A glutamine on one strand of the target meets the starting binder just where a loop turns into a helix, offering both an amide for hydrogen bonding and a side chain to lean against. The target is a HicB family antitoxin from a type II toxin-antitoxin system of Paenibacillus, and the design is a 92-residue minibinder.

Target sequence: MKLTVLVEQNYGQHDFTGYVPELRLSATGDTEEEMMSNLKDLVELQVTSTVPSMYRCDVQTITFDKEVNHQTDLTLLGKQTCGLLVKEIELLMRQFNESIKNLNVVDTGNFVSVYFVLAEQGFVYQYDKRKGTYDESFMSLTEMQHFKNLGLLD

Starting binder: MKKLEDMTAEEVIEEAKKFGFNYAHEVMKEDLGYSDEEIEKLLKGLASGDIQPAMKFFRKLKSNGKFTLEEKEEIFEELKETVEKLKKKFGN

Computed backbone of the complex, before any changes:
Amino acid sequence: MKLTVLVEQNYGQHDFTGYVPELRLSATGDTEEEMMSNLKDLVELQVTSTVPSMYRCDVQTITFDKEVNHQTDLTLLGKQTCGLLVKEIELLMRQFNESIKNLNVVDTGNFVSVYFVLAEQGFVYQYDKRKGTYDESFMSLTEMQHFKNLGLLD
Amino acid sequence: MKKLEDMTAEEVIEEAKKFGFNYAHEVMKEDLGYSDEEIEKLLKGLASGDIQPAMKFFRKLKSNGKFTLEEKEEIFEELKETVEKLKKKFGN
């Protein structure tokens, strides 16, 4: 049996929600793994205790283009990260229809740490100069301030 | 002379314990379920400026609920001091 799982994460919080449209089941968890485990337990109970009623699931996409007119100078960041993070940040600004704020770029030799605020949320990227890739973290403004207080962020 | 990045997980942890990395190590293993490889990644990451493992560690420590704010700060200070000593000794 193959089922659809729609997964959502609350940016800036550590909550995951999963929804199975075919069975109309949902679960939450503090991690994706925990949420998926809880959801699988519910699915197992449903399918083993009765012949389940199943609903057709058809996932479609609606495209909505909203005109966005904002400007942020990312030239230095482009040079420091070979353009990778510039494209990512530009896509985020379009998605949220907002300019980034409080951009900070910290070069520690092997890594370039990039962090900013967008849509009242904190975004942290770690560009690895050796691999040419990056890792990302999303957080609340409160958590971002806490990491600054710990000295992990400037 | 061996550089920090070339050390195994066992070697890094052994050296860290010599610098007083005992309480934080115990918390990682006993309360948070860290593997030696995860601890290695955390120590080497902080030494080289990769903060992602440290942010993950603090999030796990915060969500555990067992620790006061002062205890969390103390654990993190032990970690930071250990990493500084590792950097000084092994030239990362």

All structures and outcomes here are computed, not measured: each effect comes from comparing predicted interfaces.

That glutamine is the target's Q126. Around it are strands carrying F111, V124, D135 and S137, and the site continues over a helix carrying E143, H146, F147 and L150 to the loop residue L152. The binder faces this surface mainly with helix 4, the loop before it and helix 5. Every mutation is in the binder, and each candidate is made from the running best, initially the starting design.

M55->L is flagged as a predicted loss of affinity. M55, on binder helix 4, rests against the target's V124 and F147, and with leucine there is no reliable model of the complex. Both side chains are hydrophobic, so shape is the likely issue: methionine is slender and flexible, while leucine forks and has less reach. M55 stays.

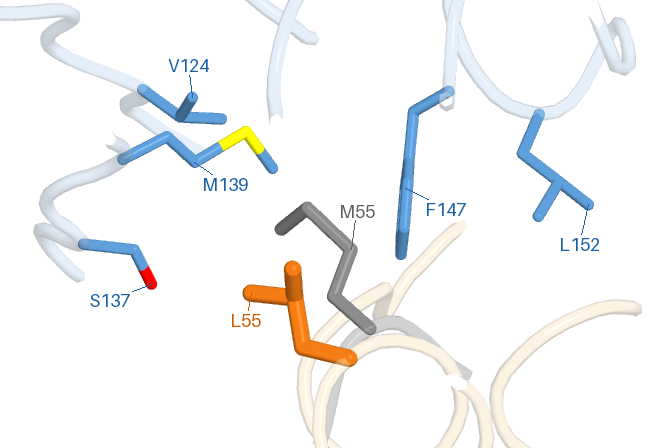
M55->L, with the old side chain in gray, the new one in orange, and target residues V124, S137, M139, F147 and L152 in blue. The close-ups each come from a single predicted structure, whose polar contacts are dashed; some don't hold up in repeat predictions, and the text doesn't count them.

In complex with the target, the E5->R candidate is predicted to bind less favorably than the running best. E5, in a loop near the binder's N-terminus, forms a salt bridge with the target's R130. Reversing the charge would set one arginine against another, which may be why the binder finds no dependable placement. Glutamate is retained.

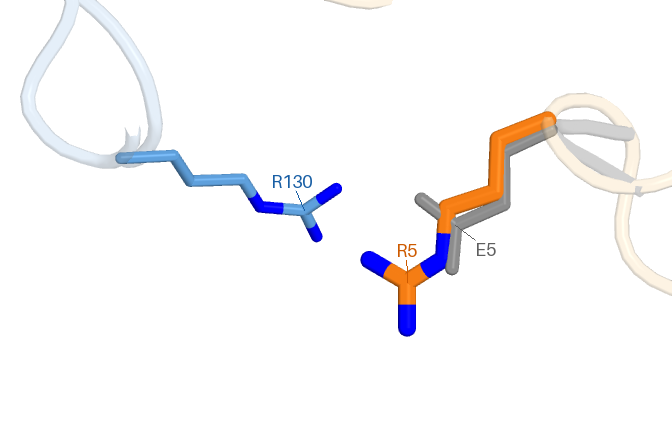
E5->R laid onto the earlier pose, with target residue R130.

What L69->I does, basically, is reduce predicted binding. L69, on binder helix 5, only grazes the target's H146, yet its isomer leaves the binding mode uncertain. So faint a contact does not explain the result. The mutation is dropped.

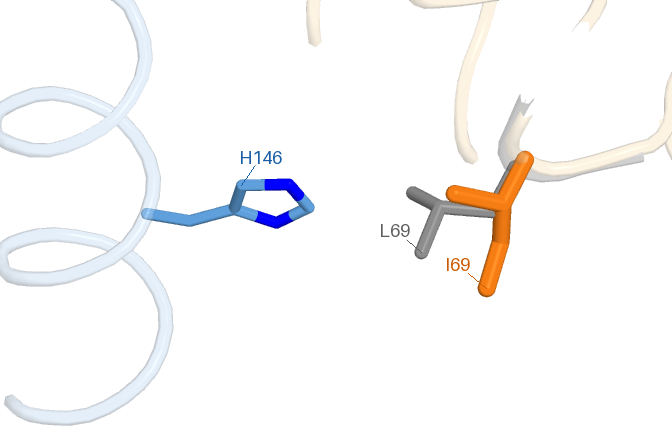
L69->I laid onto the earlier pose, with target residue H146.

With S48->D, predicted recognition of the target is better. The serine, on binder helix 3, merely brushes the target's T108, N110 and F111. Aspartate sits against N110, hydrogen bonds to it and forms a salt bridge with R130. A carboxylate suits an amide donor and a positive charge, and these gains apparently outweigh the packing lost between binder I51 and target Q126, and between binder R59 and target E143. This becomes the running best.

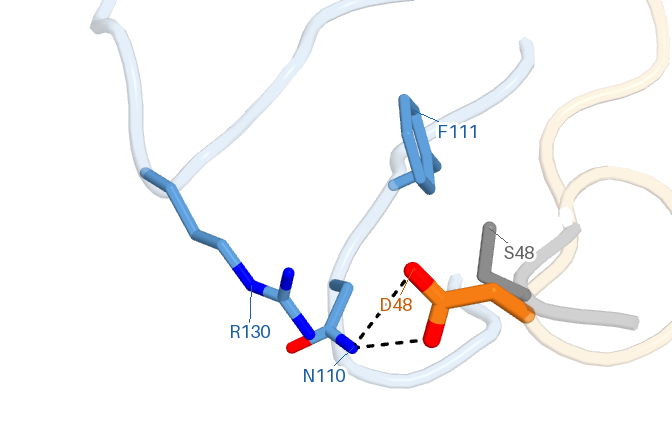
S48->D, with target residues N110, F111 and R130.

D50->Y is flagged as a predicted gain in affinity. In the binder loop before helix 4, D50 contacts only the target's F111. Tyrosine lies against F111, Q126 and D135 and hydrogen bonds to D135, so it seems to suit a patch that is part aromatic and part polar. Its binder neighbors gain too: I51 recovers its contact with Q126, and Q52 adds a backbone hydrogen bond to Q126 and a hydrogen bond to D135. Y50 is carried forward alongside D48.

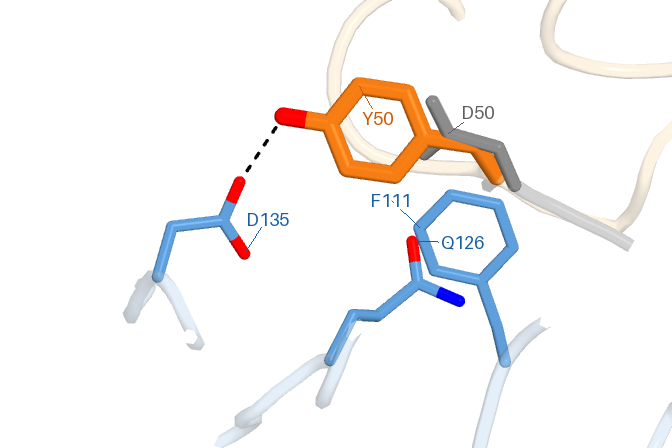
D50->Y, with target residues F111, Q126 and D135.

The D48->T candidate is predicted to bind less favorably than the running best. At this stage the binder's D48 hydrogen bonds to the target's N110 and touches both N110 and F111. Threonine still touches N110 but loses the rest. Since serine also fares worse here, a short hydroxyl side chain looks like a poor substitute for the carboxylate. D48 remains.

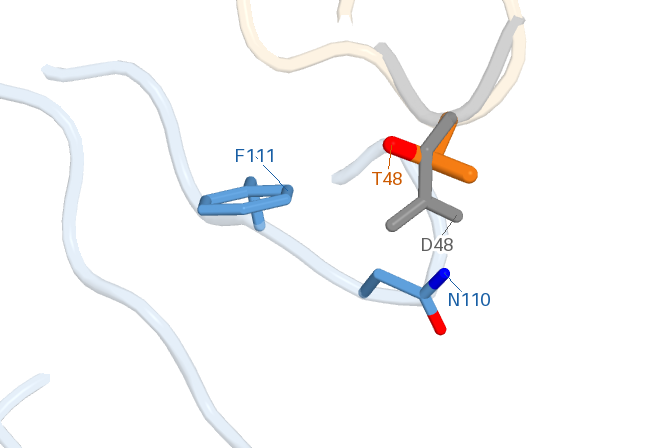
D48->T, with the old binder laid onto the new pose and target residues N110 and F111.

F76->E sharply reduces predicted binding. F76 extends from binder helix 5 onto the target's L150 and L152, and the glutamate candidate yields no trustworthy complex. Leucines offer a charged group nothing in exchange for the water it must shed, so the likely cost is both lost hydrophobic contact and an unpaired charge. Phenylalanine is kept.

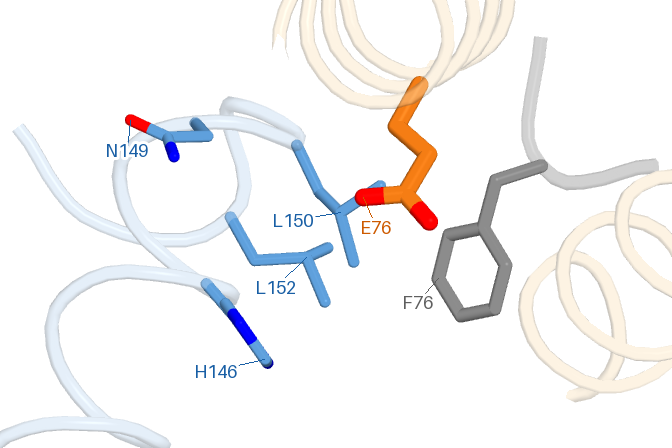
F76->E laid onto the earlier pose, with target residues H146, N149, L150 and L152.

With I51->T, predicted recognition is much poorer. I51, at the start of binder helix 4, presses against the target's Q126 and L152 and makes a backbone hydrogen bond to Q126. The threonine candidate cannot be placed with confidence. Threonine has the same backbone groups and the same branching, which points to its smaller, more polar side chain as the problem beside L152. I51 stays.

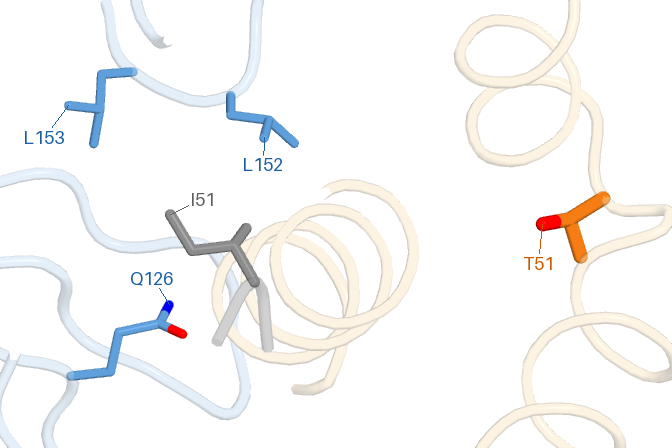
I51->T laid onto the earlier pose, with target residues Q126, L152 and L153.

Q52->K is flagged as a large predicted loss of affinity. Q52, on binder helix 4, lies against the target's D135 and hydrogen bonds to D135 and S137, while its backbone bonds to Q126. Lysine might seem a natural partner for D135, but no reliable bound arrangement emerges. Perhaps a flexible, charged side chain sits badly against this strand surface, even with an acid nearby. The mutation is discarded.

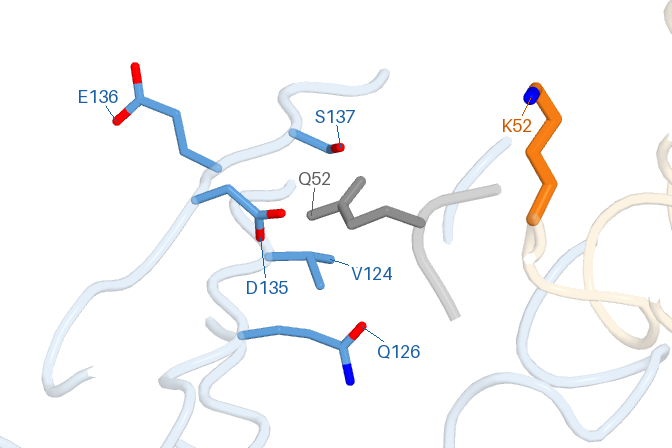
Q52->K laid onto the earlier pose, with target residues V124, Q126, D135, E136 and S137.

The Y50->F candidate is computed to bind far less favorably than the running best. The binder's Y50 covers the target's F111, Q126 and D135 and hydrogen bonds to D135. Phenylalanine removes only the hydroxyl, yet the position of the whole binder becomes uncertain. The inference is that a ring this close to a carboxylate needs a polar tip to pair with it. Tyrosine is retained.

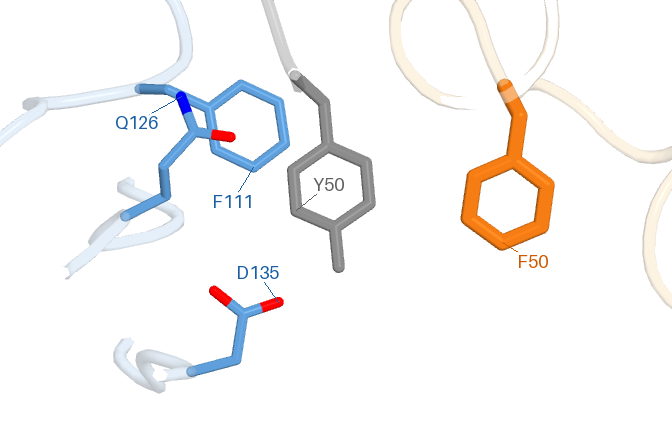
Y50->F laid onto the earlier pose, with target residues F111, Q126 and D135.

What Y50->N does is reduce predicted binding. Asparagine keeps the contact with the target's F111 but reaches neither Q126 nor D135. Binder I51 loses its packing against Q126, and binder Q52 loses its hydrogen bonds to Q126 and D135. New packing of Q52 against Q126, and of binder M55 against target V124, does not compensate. A short polar residue seems to be tolerated here, whereas tyrosine supplies both reach and a hydrogen bond. Y50 stays.

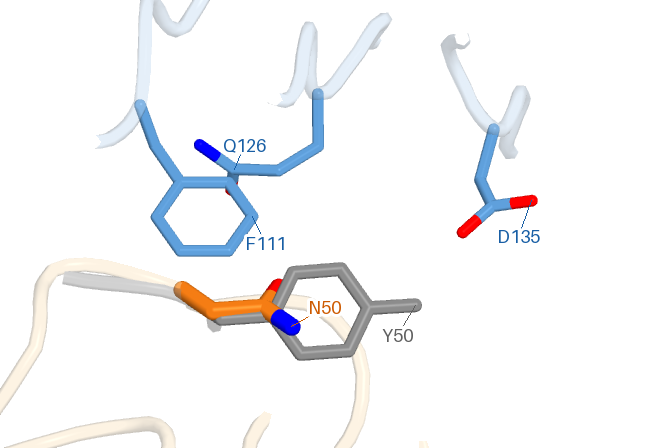
Y50->N, with target residues F111, Q126 and D135.

With G49->K, predicted recognition of the target is far poorer. G49, in the binder loop, makes a backbone hydrogen bond to the target's Q126, and lysine leaves no convincing model of the complex. Glycine can adopt backbone angles that other residues resist and needs very little room, so a side chain may distort the loop or crowd the target near T108. Glycine is kept.

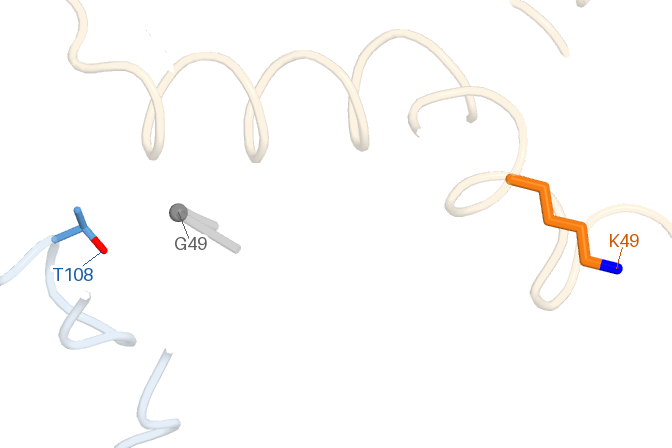
G49->K laid onto the earlier pose, with target residue T108.

G49->Y is flagged as a large predicted loss of affinity. The binder again has no dependable placement, so the backbone bond to the target's Q126 cannot be confirmed. A charged chain and an aromatic ring give the same outcome, suggesting that the difficulty is bulk or backbone geometry more than any particular chemistry. G49 remains.

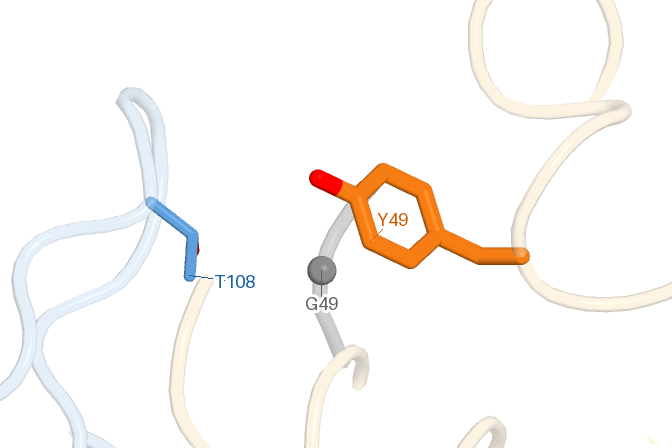
G49->Y laid onto the earlier pose, with target residue T108.

The K80->L candidate is predicted to bind less favorably than the running best. K80, on binder helix 5, hydrogen bonds to the backbone of the target's L150. Leucine cannot donate that bond and only skims L150 and L152. A hydrogen bond appears between binder E73 and target H146, but apparently does not make up the difference. Even beside leucines, a backbone carbonyl can favor a polar partner. K80 is retained.

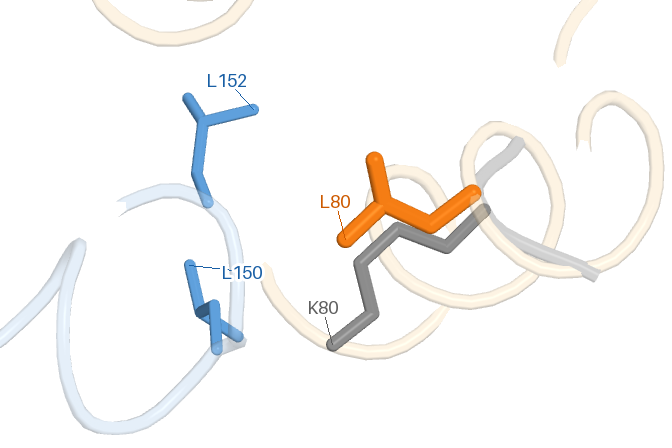
K80->L, with the old binder laid onto the new pose and target residues L150 and L152.

What Q52->F does, basically, is boost predicted binding. The glutamine's hydrogen bonds to the target's Q126, D135 and S137 give way to a ring that spreads over V124, Y125, Q126, D135, E136 and S137. Binder R59 also gains a hydrogen bond to S137 and a contact with target F147. Given the lysine result, this surface seems to reward broad, flat coverage more than charge pairing, despite its acidic residues. F52 joins the running best.

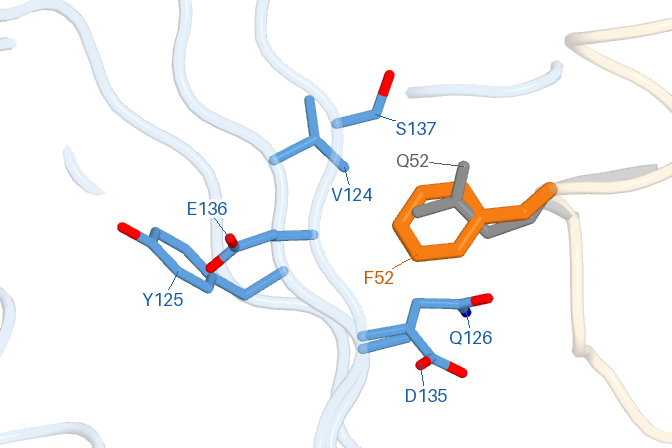
Q52->F, with the old binder laid onto the new pose and target residues V124, Y125, Q126, D135, E136 and S137.

With K72->I, predicted recognition is better. Neither residue at this position on binder helix 5 makes a lasting contact with the target, so the effect is presumably indirect. Binder L69 now rests against target H146, binder E73 meets target L150, and binder R59 trades its contact with F147 for one with the target's H14. Isoleucine may change how helix 5 settles, though the contacts do not establish a mechanism. I72 is carried forward.

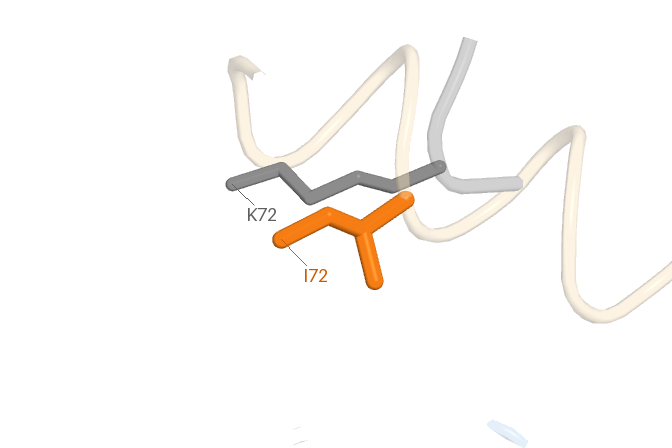
K72->I, with no target residue close enough to be drawn.

E73->K is flagged as making little difference to predicted affinity. On binder helix 5, glutamate and lysine both lie against the target's L150. The contact probably uses the hydrocarbon stem that they share, leaving the sign of the charge unimportant. The running best keeps E73.

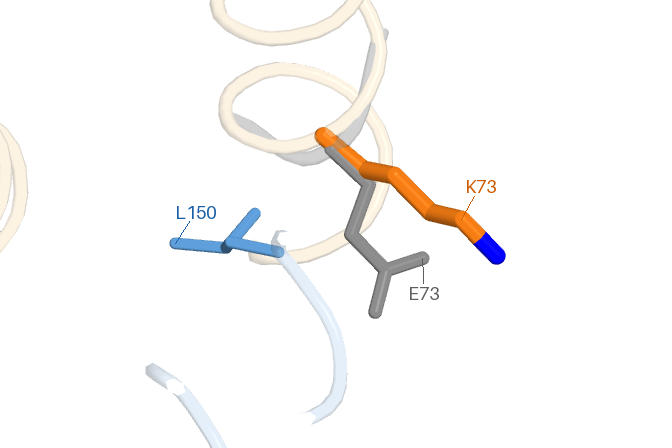
E73->K, with target residue L150.

The L69->V candidate is expected to bind about as favorably as the running best. The shorter valine gives up leucine's contact with the target's H146, and binder R59 loses its contact with target H14, so neither seems essential. Valine branches next to the backbone just as isoleucine does, so branching alone cannot explain the earlier L69->I result, although the surrounding design has changed since then. L69 stays.

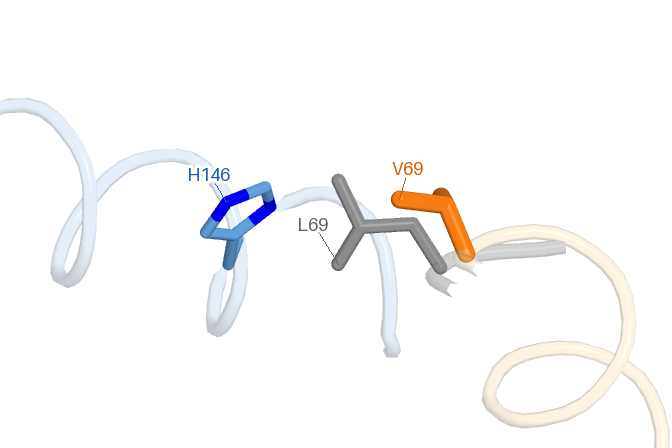
L69->V, with target residue H146.

The best design overall combines S48->D, D50->Y, Q52->F and K72->I. Its interface is confidently modelled, and it is predicted to bind far better than the starting design.

Final binder: MKKLEDMTAEEVIEEAKKFGFNYAHEVMKEDLGYSDEEIEKLLKGLADGYIFPAMKFFRKLKSNGKFTLEEIEEIFEELKETVEKLKKKFGN

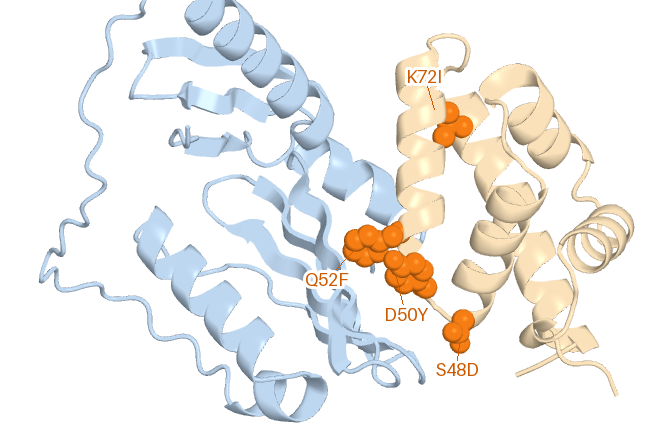
The final complex, with the target in pale blue, the binder in pale orange, and side chains that differ from the start as orange spheres.

Against this target, the predictions favor an interface centered on binder positions 48 to 52. They favor aspartate at 48 for the target's N110, glycine at 49 with its backbone bonded to Q126, and tyrosine at 50 to cover F111 and bond to D135. Position 51 wants a hydrophobic side chain such as isoleucine against Q126 and L152, and 52 wants phenylalanine lying across the strands.

Farther along, the predictions favor methionine at 55 against the target's F147 and phenylalanine at 76 against L150. Binder A54, F58 and R59 are never varied, but in the final model they contact L152, the H146 to L150 patch and E143, respectively. Isoleucine is preferred to lysine at 72, away from the target, while 73 accepts either charge. E5 and K80 fare better than the replacements tried, although their early polar contacts are not evident in the final model.

The predictions argue against a bulky side chain at 49, a ring without its hydroxyl at 50, lysine at 52, and polar or charged replacements at 51 and 76. They also warn against assuming that a similar residue is safe, as leucine at 55 and isoleucine at 69 both lower predicted binding.